The target is a probable 2-phosphosulfolactate phosphatase from Paenibacillus: MQVDVIASVNEARAIELANRTVIVIDVLRATSTIITALAHGASGILPVETVQQAKQAARDGDITGGERNCKKIPGFDAGNSPFEYMGESVYGKRVVLTTSNGTRAIHKASKADVILAGAFLNASECARTAYQLRKDIAVLCAGTQDEFAFEDALCAGLIVAELFRLGRQEQEMRTNDLGSILVSAYRHHEGAIPEALLACSGGMRLAKLGYANDVEYCAGIDTVSVVPVWVQQMMLPFAT

The starting binder is a nanobody, numbered sequentially rather than by an antibody scheme: EVQLVESGGGLVQAGGSLRLSCVASGISISGSELAWYRQPPGNERDWVATIVLRFTFYADSVKGRFTVSRDNAKNTLYLQMNSLEPEDTATYYCWDGKHKIWGQGTLVTVSS

The predicted pose of the binder on its target:
């Protein structure tokens, strides 16, 4: 089994995604928010790329959510803080979500055989689900403004490490050079993930905007086990 | 066998208090996102409270009256319910988001 890490959406090519399971990662905050909303009983997530698309797609009973520049979009029900998706407002409801990076990353991966959403929150179950699909895997980091993001890469290192653990004594596991170095980077920060995320540029930006608690929450490892899967343009809970 | 078992429900007068317990077996609740839900008679299940890491969250209808807590050593989730109102009458369920399991529920009836 081949597991390749892609550092940002701009580096992704169709050939690298074809015939693979793609794990999309946007730790701060889009995939963490998607995972949290589905764990709390949202019926599905409809990711859209623009605010206008979100307004046009929203129906009565939907929750509109999203951010631009880490700030809630005016007139929307929720921003992109996972904490806004834990309440009674999401249970049994569809969430129409637009974010700066994460929704673009999901759409970029649309040619993959399977698309999953991963974060620290569901890392072990996301890795297990991808492994059991028996396809080669691409771990696609969303990045920030199409650039490398420390938090996404660190999470990718954890997921690669978990995939190698699952494949041990079962089959040969291979990764690219980026995957190999990111496993080492994850191991270096193991036991101090919240501190590492608060110190990175994405975490510092969120903390300055009053979202330091979001960064700490998103650094939580394996707090939930829901794995969002892309089905007919929506993120739904993967059926086990 | 993996399960969550709620207890502490019963009949209570308005203004009274109850403490619900949810004991996990076959799993550890440590590190899990945990929640309480309730289902009023003839209605859909409503979210009540969540505890995850050091964070707690409450539905607006229970803020200031209910407190969620956990004891990892006893593998138990708690819901302290104070100043109970007839509208709090429901079957209360605990949920573990890491293990994707529900308890069987405990009935709370608040009489006027």
């Amino acid at each position: 089994m081949q597991v390749d890490v892609i550092a940002s959406v701009n580096e992704a090519r169709a050939i690298e995604l074809a015939n693979r399971t793609v794990i999309v990662i946007d730790v701060l905050r889009a995939t963490s928010t998607i995972i949290t909303a589905l764990a709390h009983g949202a019926s599905g997530i409809l990711p859209v790329e623009t605010v206008q698309q979100a307004k046009q797609a929203a129906r009565d009973g939907d929750i509109t959510g999203g951010e631009r520049n880490c700030k809630k979009i005016p007139g929307f029900d929720a921003g992109n803080s996972p904490f806004e998706y834990m309440g009674e407002s999401v249970y049994g409801k569809r969430v129409v979500l637009t974010t700066s990076n994460g929704t673009r990353a999901i759409h970029k991966a649309s040619k993959a055989d399977v698309i999953l959403a991963g974060a620290f929150l569901n890392a072990s179950e996301c890795a297990r689900t991808a492994y059991q699909l028996r396809k080669d895997i691409a771990v696609l980091c969303a990045g920030t403004q199409d650039e490398f993001a420390f938090e996404d890469a660190l999470c990718a290192g954890l997921i690669v490490a978990e995939l190698f653990r699952l494949g041990r004594q079962e089959q040969e596991m291979r990764t690219n050079d980026l995957g190999s170095i990111l496993v080492s980077a994850y191991r270096h920060h193991e036991g101090a993930i919240p501190e590492a995320l608060l110190a990175c540029s994405g975490g510092m930006r969120l903390a300055k905007l009053g979202y330091a608690n979001d960064v700490e929450y998103c650094a939580g490892i394996d707090t939930v086990s829901v794995v969002p899967v892309w089905v007919q343009q929506m993120m739904l809970p993967f059926a086990t | 066998e993996v399960q969550l078992v709620e207890s502490g429900g019963g009949l209570v007068q308005a203004g009274g208090s109850l403490r619900l317990s949810c004991v996990a077996s076959g799993i550890s609740i440590s590190g899990s996102e945990l929640a309480w839900y309730r289902q009023p008679p003839g209605n859909e299940r409503d979210w009540v409270a969540t505890i995850v890491l050091r964070f707690t969250f409450y539905a607006d209808s229970v803020k200031g009256r209910f407190t969620v807590s956990r004891d990892n050593a006893k593998n138990t989730l708690y819901l302290q319910m104070n100043s109970l109102e007839p509208e709090d009458t429901a079957t209360y369920y605990c949920w573990d988001g890491k293990h994707k399991i529900w308890g069987q529920g405990t009935l709370v009836t608040v009489s006027s």

The site combines target helices bearing His40, Phe83, Met86, Asn213, Glu216 and Tyr217 with loops that include Glu88 and the stretch from Ile221 to Val226. All structures and outcomes here are computed predictions about this interface, not measurements. Each variant is compared with its parent, the best design so far.

The first variant, R54L with G97V, has far worse predicted binding than the parent. In CDR2, Arg54 forms a salt bridge with target Glu216 and a hydrogen bond to Asn213, which leucine cannot do. In CDR3, Gly97 pairs its backbone with that of target Ser225, where valine may be too bulky. The variant cannot be placed reliably, and either substitution could be responsible.

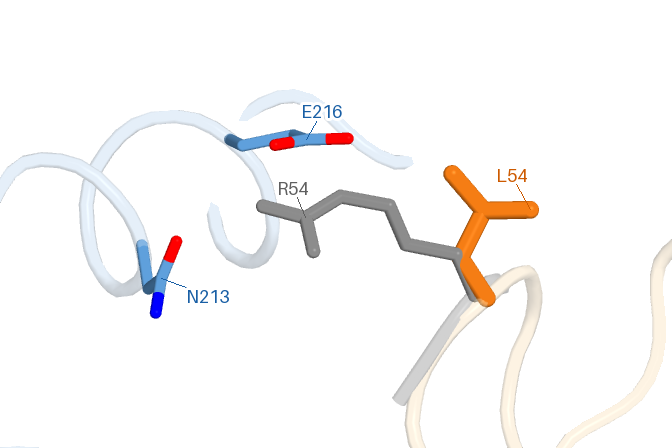
R54L, laid onto the parent's pose near target Asn213 and Glu216, with the old side chain gray, the new one orange and target residues blue. Only one of the repeated predictions is pictured each time, with dashes for its possible hydrogen bonds; the text follows the consensus of the predictions, so the two can differ.

For S32N with G97R, the predicted result is a large loss of binding. Ser32 in CDR1 only grazes target Thr223, whereas Gly97 lies against the target backbone. The binding mode becomes uncertain, possibly because arginine finds no room there.

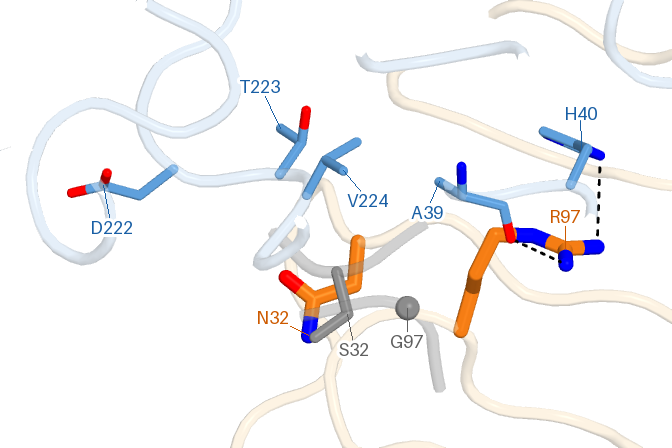
G97R and S32N with target Ala39, His40 and Asp222 to Val224.

Once G31T, G97L and K100H are introduced, the nanobody is predicted to be a much weaker binder. Gly31 skims target Asp222 and Thr223, and Lys100 rests against Ser225. Again no dependable complex emerges. These three variants all enlarge residue 97, which suggests crowding, although none changes it alone.

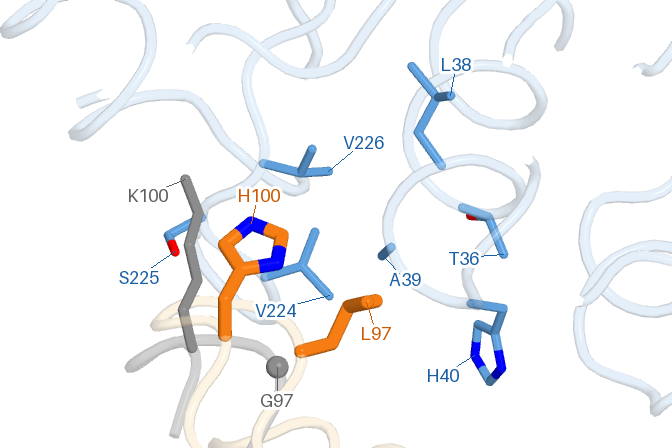
G97L and K100H, laid onto the parent's pose near target Thr36, Leu38 to His40 and Val224 to Val226.

A59D renders the binder less potent in the prediction. Ala59 in CDR2 lies just within reach of target Glu88. Aspartate puts a like charge beside it, and binder Asp46 now sits close too, so repulsion is the likely cost.

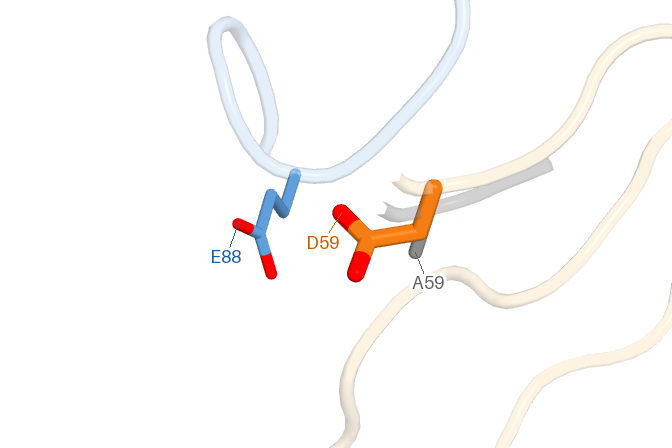
A59D beside target Glu88.

Given G97A and K100R, predicted binding rises sharply. Ala97 keeps the backbone pairing with target Ser225, and its small methyl group meets Val224. Arg100 hydrogen-bonds to Ser225 and makes a salt bridge with target Glu125 that lysine did not. Either could contribute to the gain, and this variant becomes the parent.

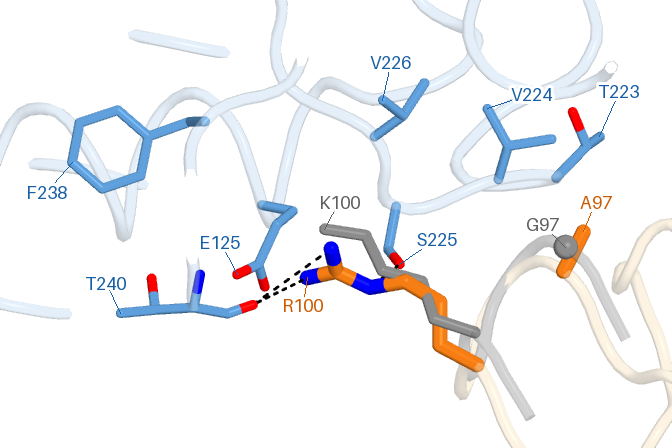
K100R and G97A with target Glu125, Thr223 to Val226, Phe238 and Thr240.

T50L gives worse predicted binding than the new parent. Thr50 in CDR2 lies against target His40, and leucine touches both His40 and Met86. The extra contact does not explain the loss, but a small hydroxyl-bearing residue may suit the histidine better.

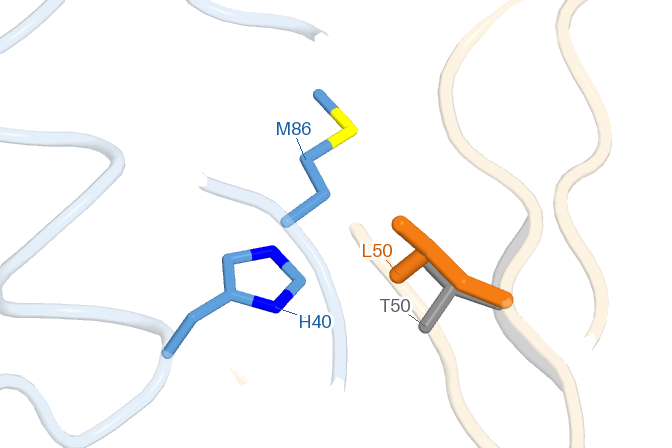
T50L with target His40 and Met86.

For F55L with K98V, the computed result is a loss of binding. The ring of Phe55 in CDR2 spans target Phe83, Asn213, Glu216 and Tyr217, while leucine reaches only the last two. Val98 keeps a backbone hydrogen bond to target Ser225 but trades the lysine's contact with Asp222 for one with Thr223. Both the smaller footprint and the lost positive charge may matter.

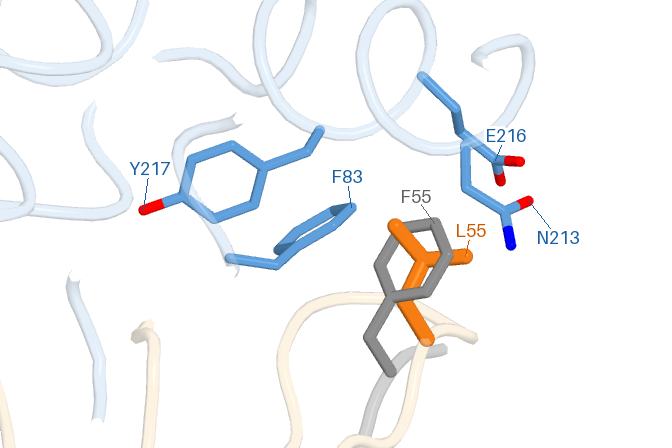
F55L with target Phe83, Asn213, Glu216 and Tyr217.

Once G31N and R54L are introduced, the design is expected to bind far more weakly. Asparagine adds a side chain near target Asp222 and Thr223, and leucine again removes the bonds to Asn213 and Glu216. The complex cannot be modelled with confidence, as with the earlier R54L variant, which casts suspicion on losing the arginine.

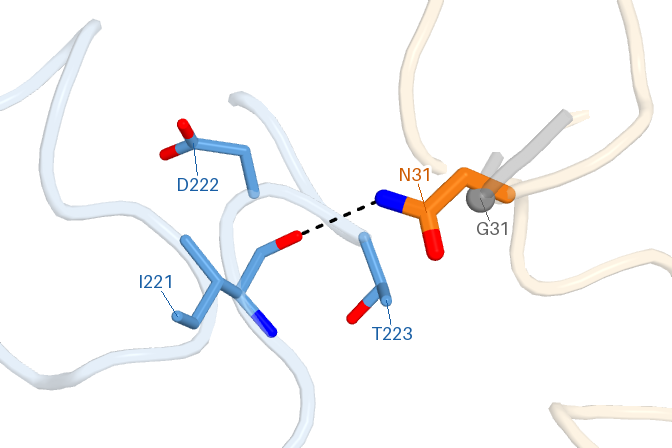
G31N with target Ile221, Asp222 and Thr223.

E33D with K98R renders the binder much less potent in the model. Asp33 in CDR1 retains the glutamate's hydrogen bond to target His40, backbone pairing with Thr223 and contact with Val224. Arg98 adds a hydrogen bond to the backbone of target Asp222 and touches Thr223. These contacts do not account for the drop.

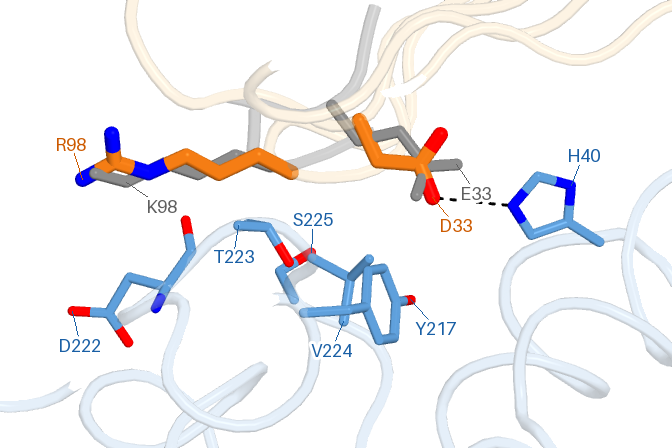
E33D and K98R with target His40, Tyr217 and Asp222 to Ser225.

Given T50S and F57S, predicted binding stays about level, and the parent is kept. Ser50 retains a hydroxyl but hardly reaches target His40. Ser57 gives up the phenylalanine's packing against target Phe83 and only brushes Met86. The ring at 57 therefore seems dispensable, unless the two effects offset each other.

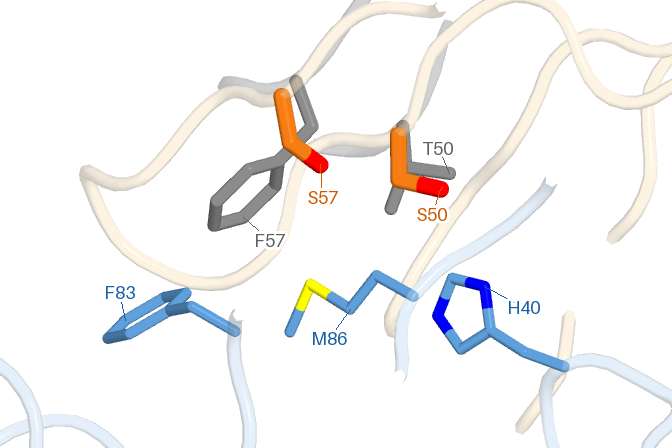
F57S and T50S with target His40, Phe83 and Met86.

The variant combining G31N, F57V and A97G has better predicted binding than the parent. Asn31 hydrogen-bonds to the backbone of target Ile221 and Asp222, which glycine scarcely engaged. Val57 keeps contact with target Phe83 but leaves Met86, and Gly97 loses Val224 while still pairing with Ser225. The new hydrogen bonds are a plausible source of the gain, though not isolated. All three substitutions are carried forward, along with Arg100.

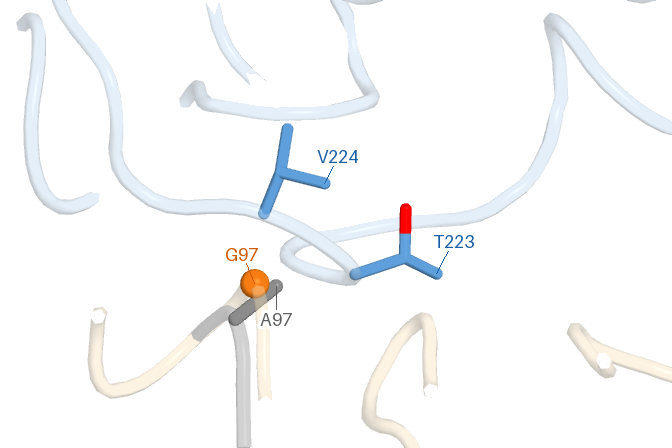
A97G with target Thr223 and Val224.

For T50V, the predicted result is a large loss of binding, with no trustworthy placement of the nanobody. In this parent Thr50 touches target His40 and Met86. Valine has nearly the same shape but no hydroxyl. Since leucine also fared poorly and serine was tolerated alongside F57S, the hydroxyl appears to matter.

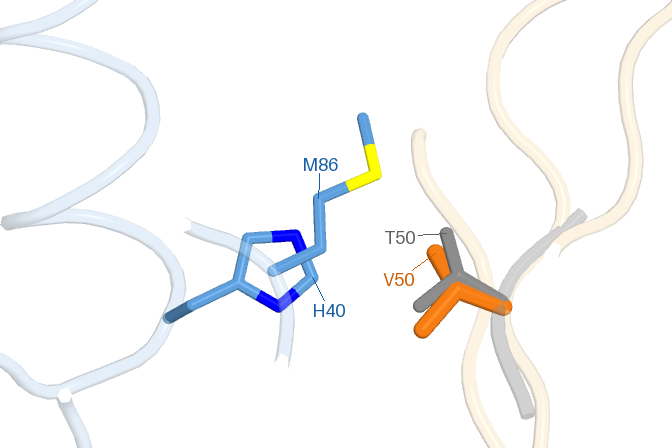
T50V, laid onto the parent's pose near target His40 and Met86.

Once E33D is introduced alone, the design is predicted to be a far weaker binder. The parent's Glu33 hydrogen-bonds to target His40 and Tyr217 and lies against Thr223 and Val224. The variant's pose is uncertain, but the shorter side chain may hold its charge in a less suitable spot. This substitution could also explain the earlier loss with K98R.

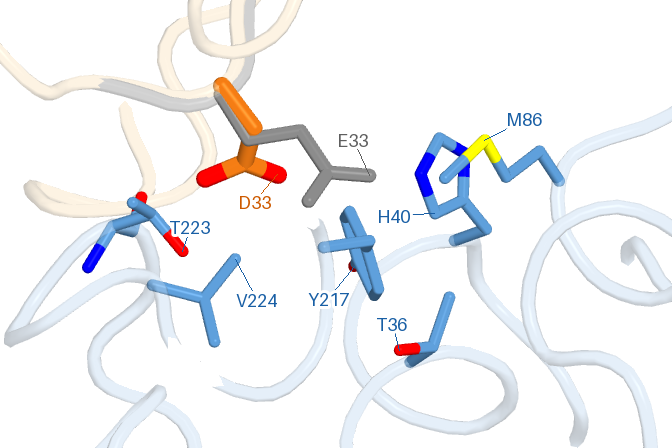
E33D, laid onto the parent's pose near target Thr36, His40, Met86, Tyr217, Thr223 and Val224.

E33L renders the binder more potent in the prediction. Leucine gives up the hydrogen bonds to target His40 and Tyr217, yet nestles against His40 and Val224 and keeps the backbone pairing with Thr223. Binder Thr50 now hydrogen-bonds to His40, and Trp95 to the backbone of target Ala39. Glutamate's bonds may not have repaid the cost of shielding a charge from water. This variant becomes the parent.

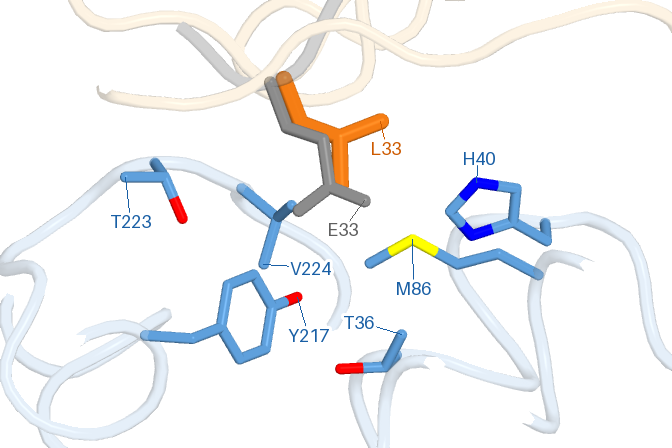
E33L with target Thr36, His40, Met86, Tyr217, Thr223 and Val224.

Given R54G, predicted binding drops. Glycine makes no lasting contact with the target, so the salt bridge to Glu216 and the hydrogen bond to Asn213 disappear. This single substitution supports the earlier suspicion that Arg54 contributes, and the parent is kept.

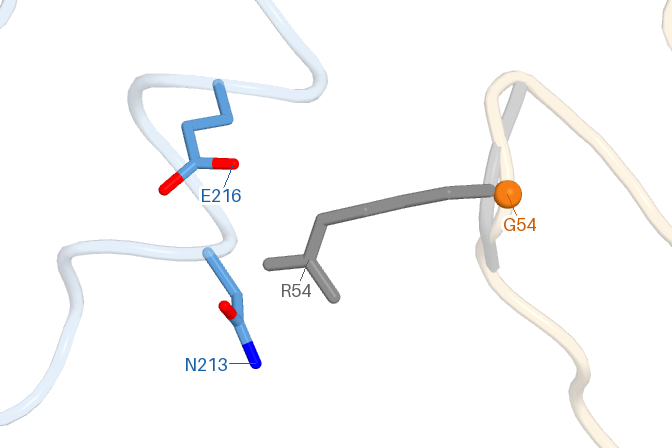
R54G with target Asn213 and Glu216.

The best design carries G31N, E33L, F57V and K100R. Its interface is modelled with confidence, and it is predicted to bind far better than the starting nanobody: EVQLVESGGGLVQAGGSLRLSCVASGISISNSLLAWYRQPPGNERDWVATIVLRFTVYADSVKGRFTVSRDNAKNTLYLQMNSLEPEDTATYYCWDGKHRIWGQGTLVTVSS

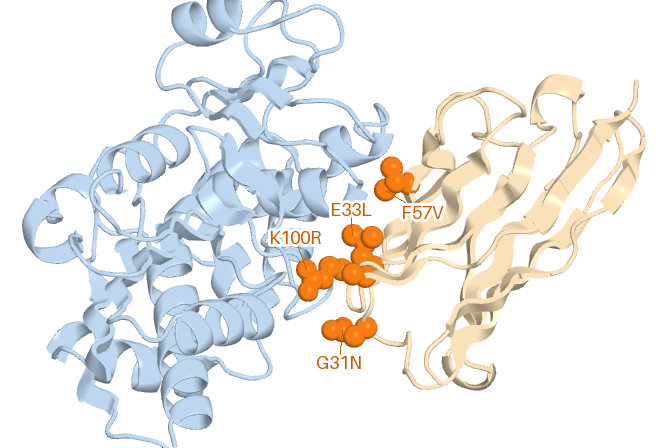
The final complex, with the target pale blue, the binder pale orange and side chains that differ from the start as orange spheres.

Along the target loop from Ile221 to Ser225, the predictions favor close backbone pairing through binder residues 33 and 97, with glycine or alanine at 97. Asn31 and Arg100 add hydrogen bonds there, although neither was tested alone. Around target His40 and Val224, they favor nonpolar leucine at 33 and a small hydroxyl-bearing residue at 50. Against target Asn213, Glu216 and Tyr217, they favor arginine at 54 and probably an aromatic ring at 55, while 57 tolerates smaller side chains. They disfavor aspartate at 33, purely nonpolar residues at 50, loss of Arg54, added negative charge near target Glu88 and, most likely, bulk at 97.